Mutating a nanobody against the transcriptional regulator YhcF

The target was YhcF, a GntR-family DNA-binding transcriptional regulator from Eubacteriales.

Target sequence: MEFRTDIPIYRQIATSIKEQIASGCLHPGDKLLSVREYSVFYEVSALTIQRAMQLLDREGVIHSQKGVGSFVKDGAGEIVKKDMVARLVKEFVTSMKNTGASKDEIMKLVEREAGEQEYDGT

Starting nanobody, numbered sequentially along the chain: QVQLQESGGGLVQAGGSLRLSCKASGITSRIDSFTWYRQAPGKERELVALINNNGRSVTVDSVKGRFTISRDNVQNTVYLEMNNLKPEDTAVYYCNAYDRSVWAAYWGQGTQVTVSS

Computed backbone of the complex, before any changes:
């Protein structure tokens, strides 16, 4: 995974794990990789992984059982999906406003695009 | 549309070997990682091995030293080499491909591995 330089690496790893939960790659109740295993997979230090896992725990996305490991919490998918959708919408609306688009123009474009993808998704 | 097709499953005696393959077709963007999962009857699905786009791989402790994951980025194919198979390895094995660019996870239909004593 390539990391952006303007965001702390541990936050990007936490976001990557949340994306895997939102996409269905990780399900509620799944056991996560260990700190050592994630360090190999993401090619980062164990300390960086520990910080990412602590952040996910604080956000209610995972929970840890001493001596056993960390697990995706029930309900994590809903929390993560809501958070990431809100972020994407905020970024999109900000970008569209910066092009000079009005609220009505933005809504019209979104409605059109959502309809096209529903037809293509059969 | 991305489709995943597993192959290489079957019946094998304890101590034997199998090689699973999973070919991803319909790829229009880069697959960030491939993962093998398995699910035995009456049990929850568990991760077995995963590999990133740089070839860094992880296998879980229960299969460490016996299973090896690898990938061919040109053919978009992931492999699971399974050696010294045990009856507890009996499960349906599923291939997963994750495309981070569109937040999409793709799943194969699974291939049965049965290890007899």
């Amino acid at each position: 995974m390539e990391f952006r330089t303007d965001i702390p690496i541990y936050r990007q790893i936490a976001t990557s794990i949340k994306e895997q939960i939102a996409s269905g790659c990780l399900h509620p109740g799944d056991k996560l990789l260990s700190v050592r295993e994630y360090s190999v997979f993401y090619e980062v230090s164990a300390l960086t992984i520990q910080r990412a896992m602590q952040l996910l725990d604080r956000e209610g996305v995972i929970h840890s059982q001493k001596g056993v490991g960390s697990f995706v919490k029930d309900g994590a998918g809903e929390i993560v999906k809501k958070d990431m959708v809100a972020r994407l919408v905020k970024e999109f609306v900000t970008s569209m406003k910066n092009t000079g688009a009005s609220k009505d123009e933005i809504m019209k474009l979104v409605e059109r695009e959502a309809g096209e993808q529903e037809y293509d998704g059969t | 549309q991305v489709q995943l097709q597993e192959s290489g499953g079957g019946l094998v005696q304890a101590g034997g070997s199998l090689r699973l393959s999973c070919k991803a077709s319909g790829i229009t963007s880069r697959i960030d990682s491939f993962t093998w999962y398995r699910q035995a009857p009456g049990k929850e699905r568990e991760l077995v091995a995963l590999i990133n786009n740089n070839g860094r791989s992880v296998t879980v402790d229960s299969v460490k030293g016996r299973f090896t994951i690898s990938r061919d980025n040109v053919q978009n194919t992931v492999y699971l080499e399974m050696n010294n198979l045990k009856p507890e390895d009996t499960a349906v094995y599923y291939c997963n491909a994750y495309d981070r660019s569109v937040w999409a996870a793709y799943w194969g239909q699974g291939t049965q591995v049965t290890v007899s004593s």

All structures and binding effects described here were computed, and none was measured.

The first mutant, S33L/L50I, improved predicted binding and became the current lead. In CDR1, leucine kept the serine's contact with target F41 and also reached target Q20. In CDR2, I50 stayed against F41 but lost target L33. Binder D61 gained a backbone hydrogen bond to target E37, while binder N52 and N54 each lost a hydrogen bond. Fuller nonpolar cover for the F41 ring may have outweighed those losses.

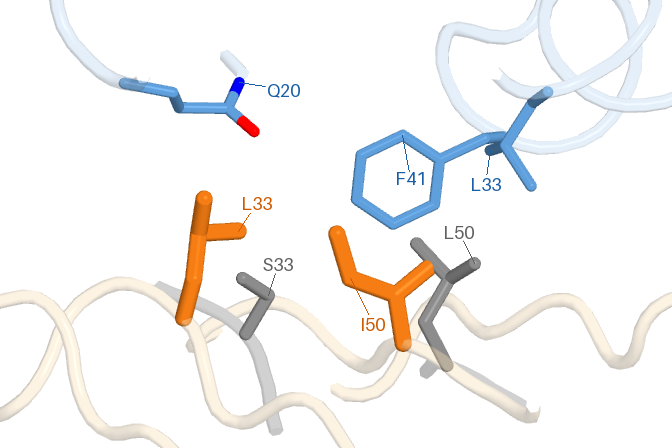
S33L and L50I near target Q20, L33 and F41, with old side chains gray, new ones orange and target residues blue. The close-ups each come from a single predicted structure, whose polar contacts are dashed; only those that persist from model to model count as bonds in the text.

L33R/T59I was strongly disfavored by the calculation. Arginine still lay against target Q20 and F41, but it brought a charge that was probably costly to bury there. Position 59 in CDR2 only grazed target E37 in either form, and the backbone hydrogen bond from binder D61 disappeared.

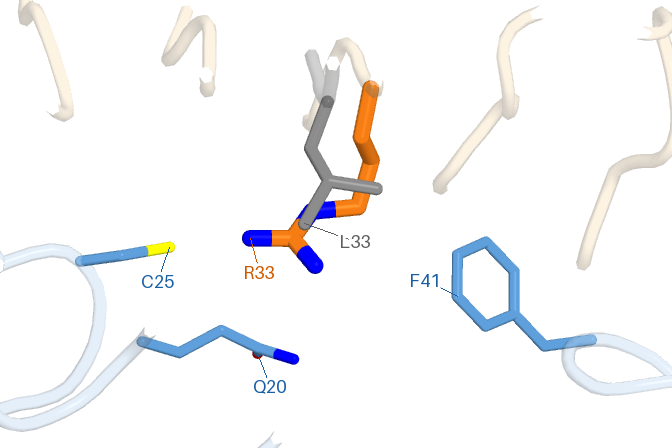
L33R with target Q20, C25 and F41.

With V58I/T59I, the modelled interaction got weaker. The larger CDR2 residue I58 added target L33 to the valine's contacts with E37, V40 and F41, whereas I59 drifted off the target. The D61 hydrogen bond was again lost, casting suspicion on the shared T59I.

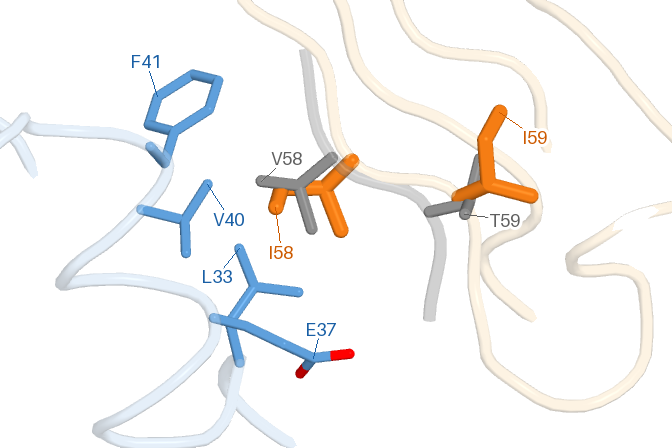
V58I and T59I with target L33, E37, V40 and F41.

N52I/S57H, both in CDR2, greatly reduced predicted binding. I52 met target F41 as asparagine had, and H57 lost the serine's faint contact with that ring. The larger changes were indirect: binder L33 left target Q20 and F41, and binder V58 left target V40, suggesting that the loops sat less snugly.

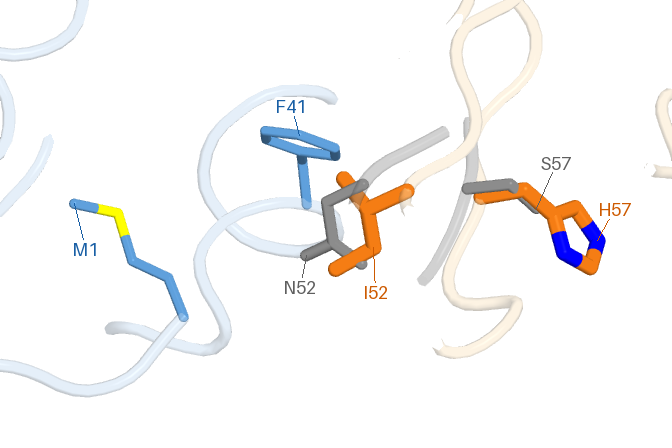
N52I and S57H with target M1 and F41.

R56N/W103L was superior by the score and replaced the current lead. In CDR2, a salt bridge to target E43 gave way to a hydrogen bond from asparagine. In CDR3, leucine retained target E19 but gave up the tryptophan's contacts with M84 and L88. These contacts did not explain the gain.

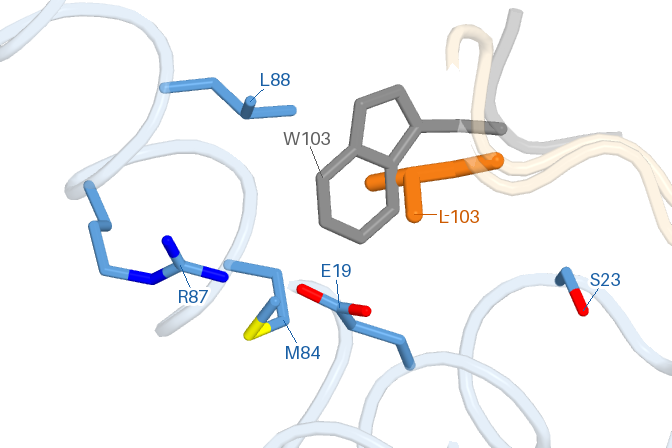
W103L with target E19, S23, M84, R87 and L88.

The CDR3 pair N96R/L103A was predicted to be very damaging. The nanobody docked differently, with position 96 trading a light touch on target C25 for a salt bridge to E37, and position 103 moving from target E19 to Q20, C25 and L26. The long, charged arginine may not have fitted the original arrangement.

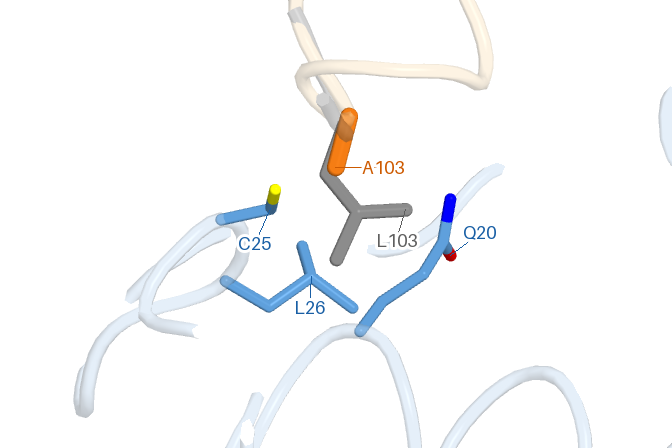
L103A with target Q20, C25 and L26, the old binder laid onto the new pose.

N56D/A104P was far inferior by the score, and no reliable binding mode emerged. N56 had hydrogen-bonded to target E43, which would be expected to repel aspartate. A104 had merely brushed target S23, but proline could have distorted CDR3.

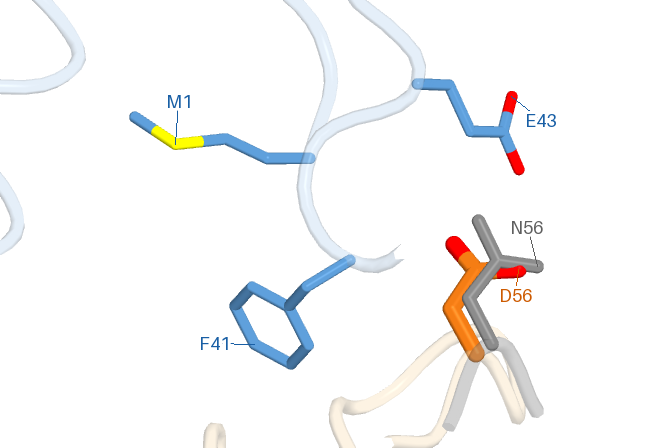
N56D with target M1, F41 and E43.

Predicted binding fell with T59R/Y98H. The CDR3 tyrosine had rested across target E19, Q20, S23 and C25, whereas histidine offered only a hydrogen bond to S23. R59 remained marginal to target E37, forming no salt bridge. Binder W107 lost target H27, and the D61 backbone hydrogen bond vanished, as with the earlier replacements of T59.

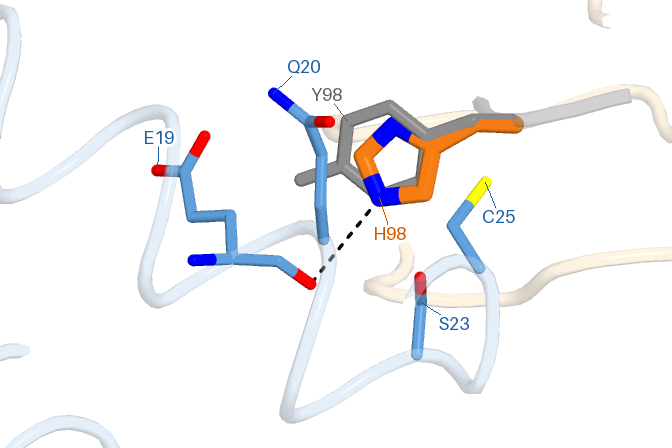
Y98H with target E19, Q20, S23 and C25.

I50P/L103F was predicted to be tolerated, without displacing the current lead. Proline preserved the contact with target F41, and phenylalanine extended beyond target E19 to M84 and L88. Binder V60 gained target E37 while binder Y98 lost target Q20. Reaching farther over the M84 patch brought no evident net benefit.

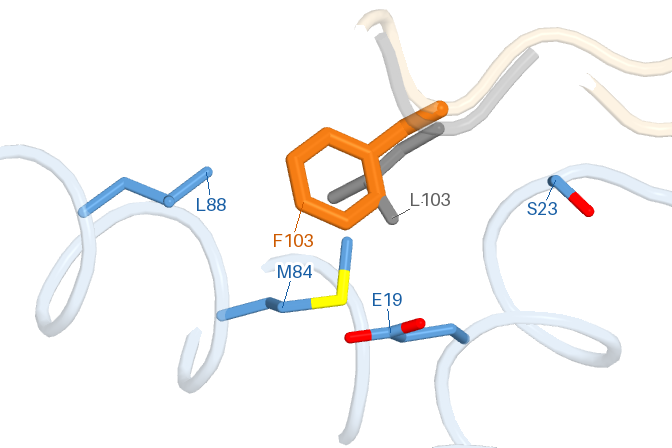
L103F with target E19, S23, M84 and L88.

N52D/V58A left predicted binding essentially unchanged and was not carried forward. Aspartate stayed against target F41 and added a hydrogen bond to the backbone of target M1. Alanine kept F41 but was too short for E37 and V40. The gain and loss may have cancelled, or both may have been minor.

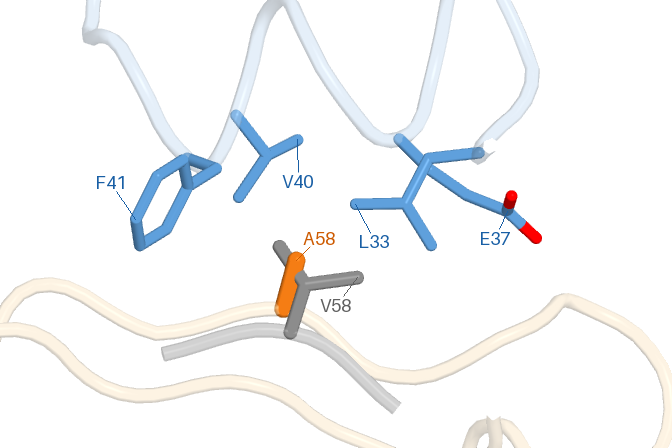
V58A with target L33, E37, V40 and F41.

The calculation disfavored T35V/I51N. In CDR1, valine picked up a glancing contact with target C25, and in CDR2, position 51 remained peripheral to target F41. Such small changes explained little. Both positions usually help organize the nanobody itself, so a polar residue in place of the normally buried I51 may have unsettled it.

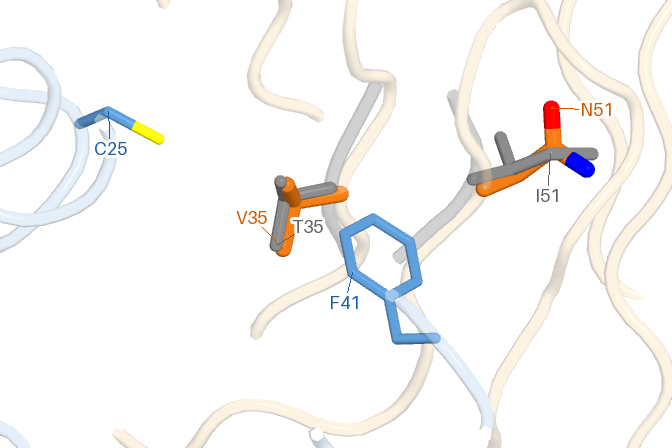
T35V and I51N with target C25 and F41.

For I51M/Y98N, predicted binding was about the same, and the current lead stood. Methionine kept position 51 nonpolar and only skimmed target F41. N98 exchanged the tyrosine's broad contact for a hydrogen bond to target S23, while binder R100 settled against target E19. The aromatic ring thus appeared dispensable, which suggested that T59R had contributed to the decline with T59R/Y98H.

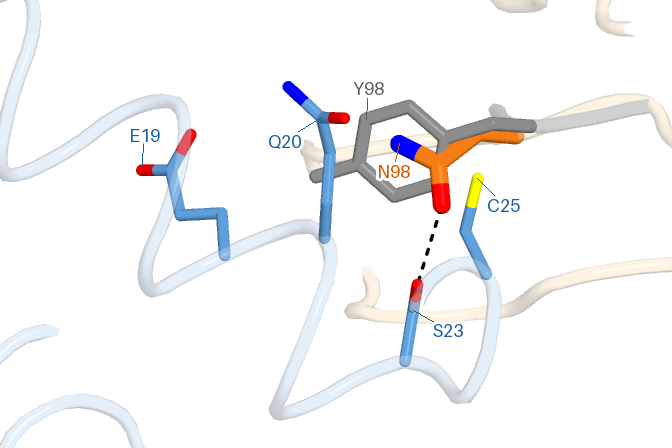
Y98N with target E19, Q20, S23 and C25.

The modelled interaction got stronger with N52D/A105S, which became the current lead. D52 again bonded to the target M1 backbone while touching F41. In CDR3, serine kept the alanine's fit against target S23 and C25 and added hydrogen bonds to both backbones, as suits a small polar residue facing exposed peptide groups. Binder V60 also gained target E37. Serine was a plausible source of the benefit, although the earlier neutral test of N52D had included V58A and could not settle this.

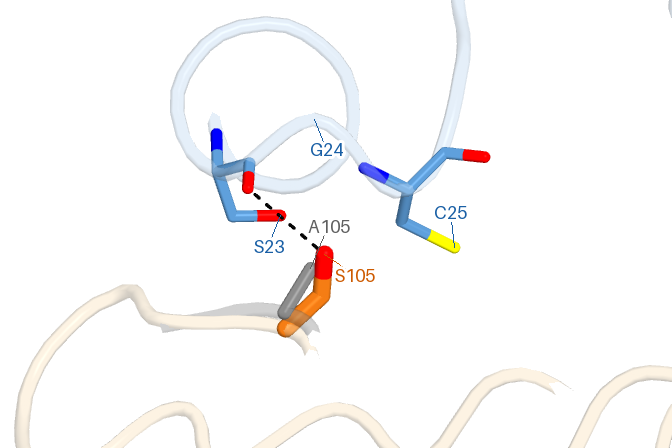
A105S with target S23, G24 and C25.

Y98I/L103K sharply reduced predicted binding, leaving no dependable model of the complex. Y98 had lain against target E19 and S23, and L103 against target E19 and M84. Branched isoleucine could neither reproduce the ring nor offer a side-chain hydrogen bond, and lysine may have been unwelcome beside M84 despite the nearby glutamate.

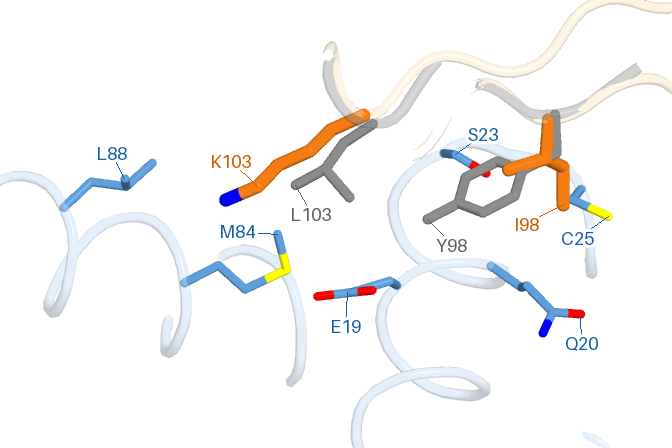
Y98I and L103K with target E19, Q20, S23, C25, M84 and L88, the mutant laid onto the earlier design's pose.

S57F/N96I made little difference to predicted binding and was set aside. F57 remained at the fringe of target V40 and F41, and I96 lay against target C25 as asparagine had. Binder W107 lost its contact with C25 and its hydrogen bond to the target G24 backbone, apparently at little net cost.

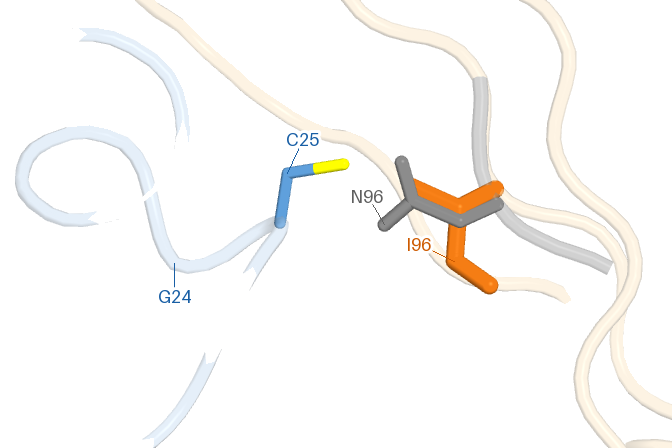
N96I with target G24 and C25.

T35P/S105G made the modelled interaction much weaker. Glycine replaced the serine's close fit and hydrogen bonds at target S23 and C25 with a main-chain bond to S23 alone. P35 lost a faint contact with C25 and may have disrupted its own strand. A new hydrogen bond from binder Y98 to target E19 did not compensate.

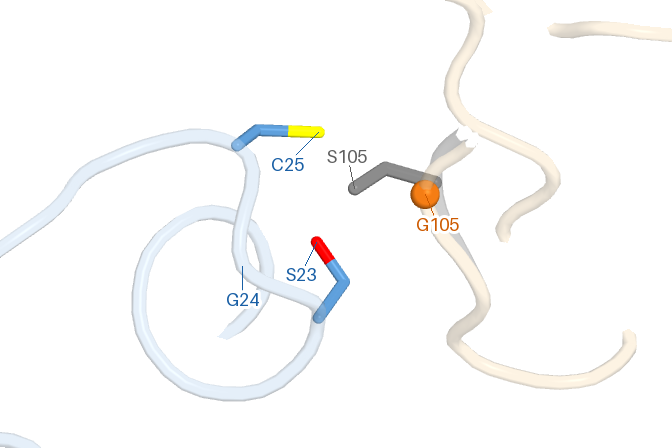
S105G with target S23, G24 and C25.

The best design overall was S33L/L50I/N52D/R56N/W103L/A105S. It was far superior to the start by the score, although its interface was predicted with only moderate confidence.

Final sequence: QVQLQESGGGLVQAGGSLRLSCKASGITSRIDLFTWYRQAPGKERELVAIIDNNGNSVTVDSVKGRFTISRDNVQNTVYLEMNNLKPEDTAVYYCNAYDRSVLASYWGQGTQVTVSS

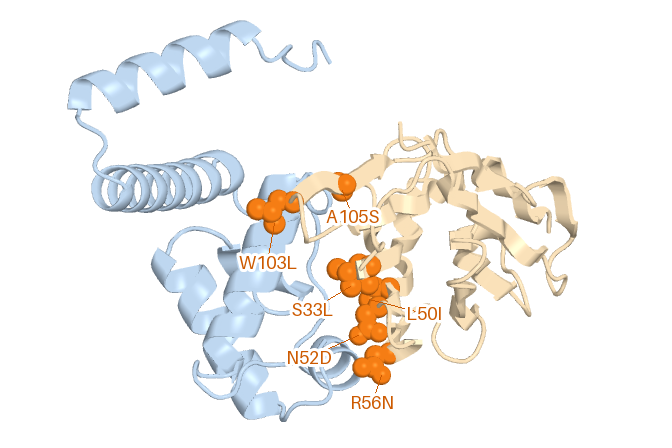
The final complex, with the target pale blue, the binder pale orange and side chains that differ from the start as orange spheres.

The predictions favored a binder that covered target F41 with nonpolar side chains at 33, 50 and 58, alongside aspartate at 52 reaching the M1 backbone and neutral asparagine at 56 facing E43. At the target loop following S23, they favored small, hydrogen-bonding serine at 105. Around target E19, the preferred design used Y98, a salt bridge from R100 and leucine at 103, with a small polar residue at 98 or phenylalanine at 103 also tolerated. Framework residues, never varied, completed the interface: Y37 met target C25, R45 met H27 and D30, L47 met L33, D61 met R36 and E37, and W107 met G24, C25 and H27.

The calculations argued against arginine at binder positions 33 or 96, aspartate at 56, lysine or alanine at 103, proline at 104, glycine at 105, asparagine at 51, isoleucine at 52 or 98, histidine at 57, and replacement of T35 or T59. Because mutations were always tested in pairs, each of these preferences remained an inference.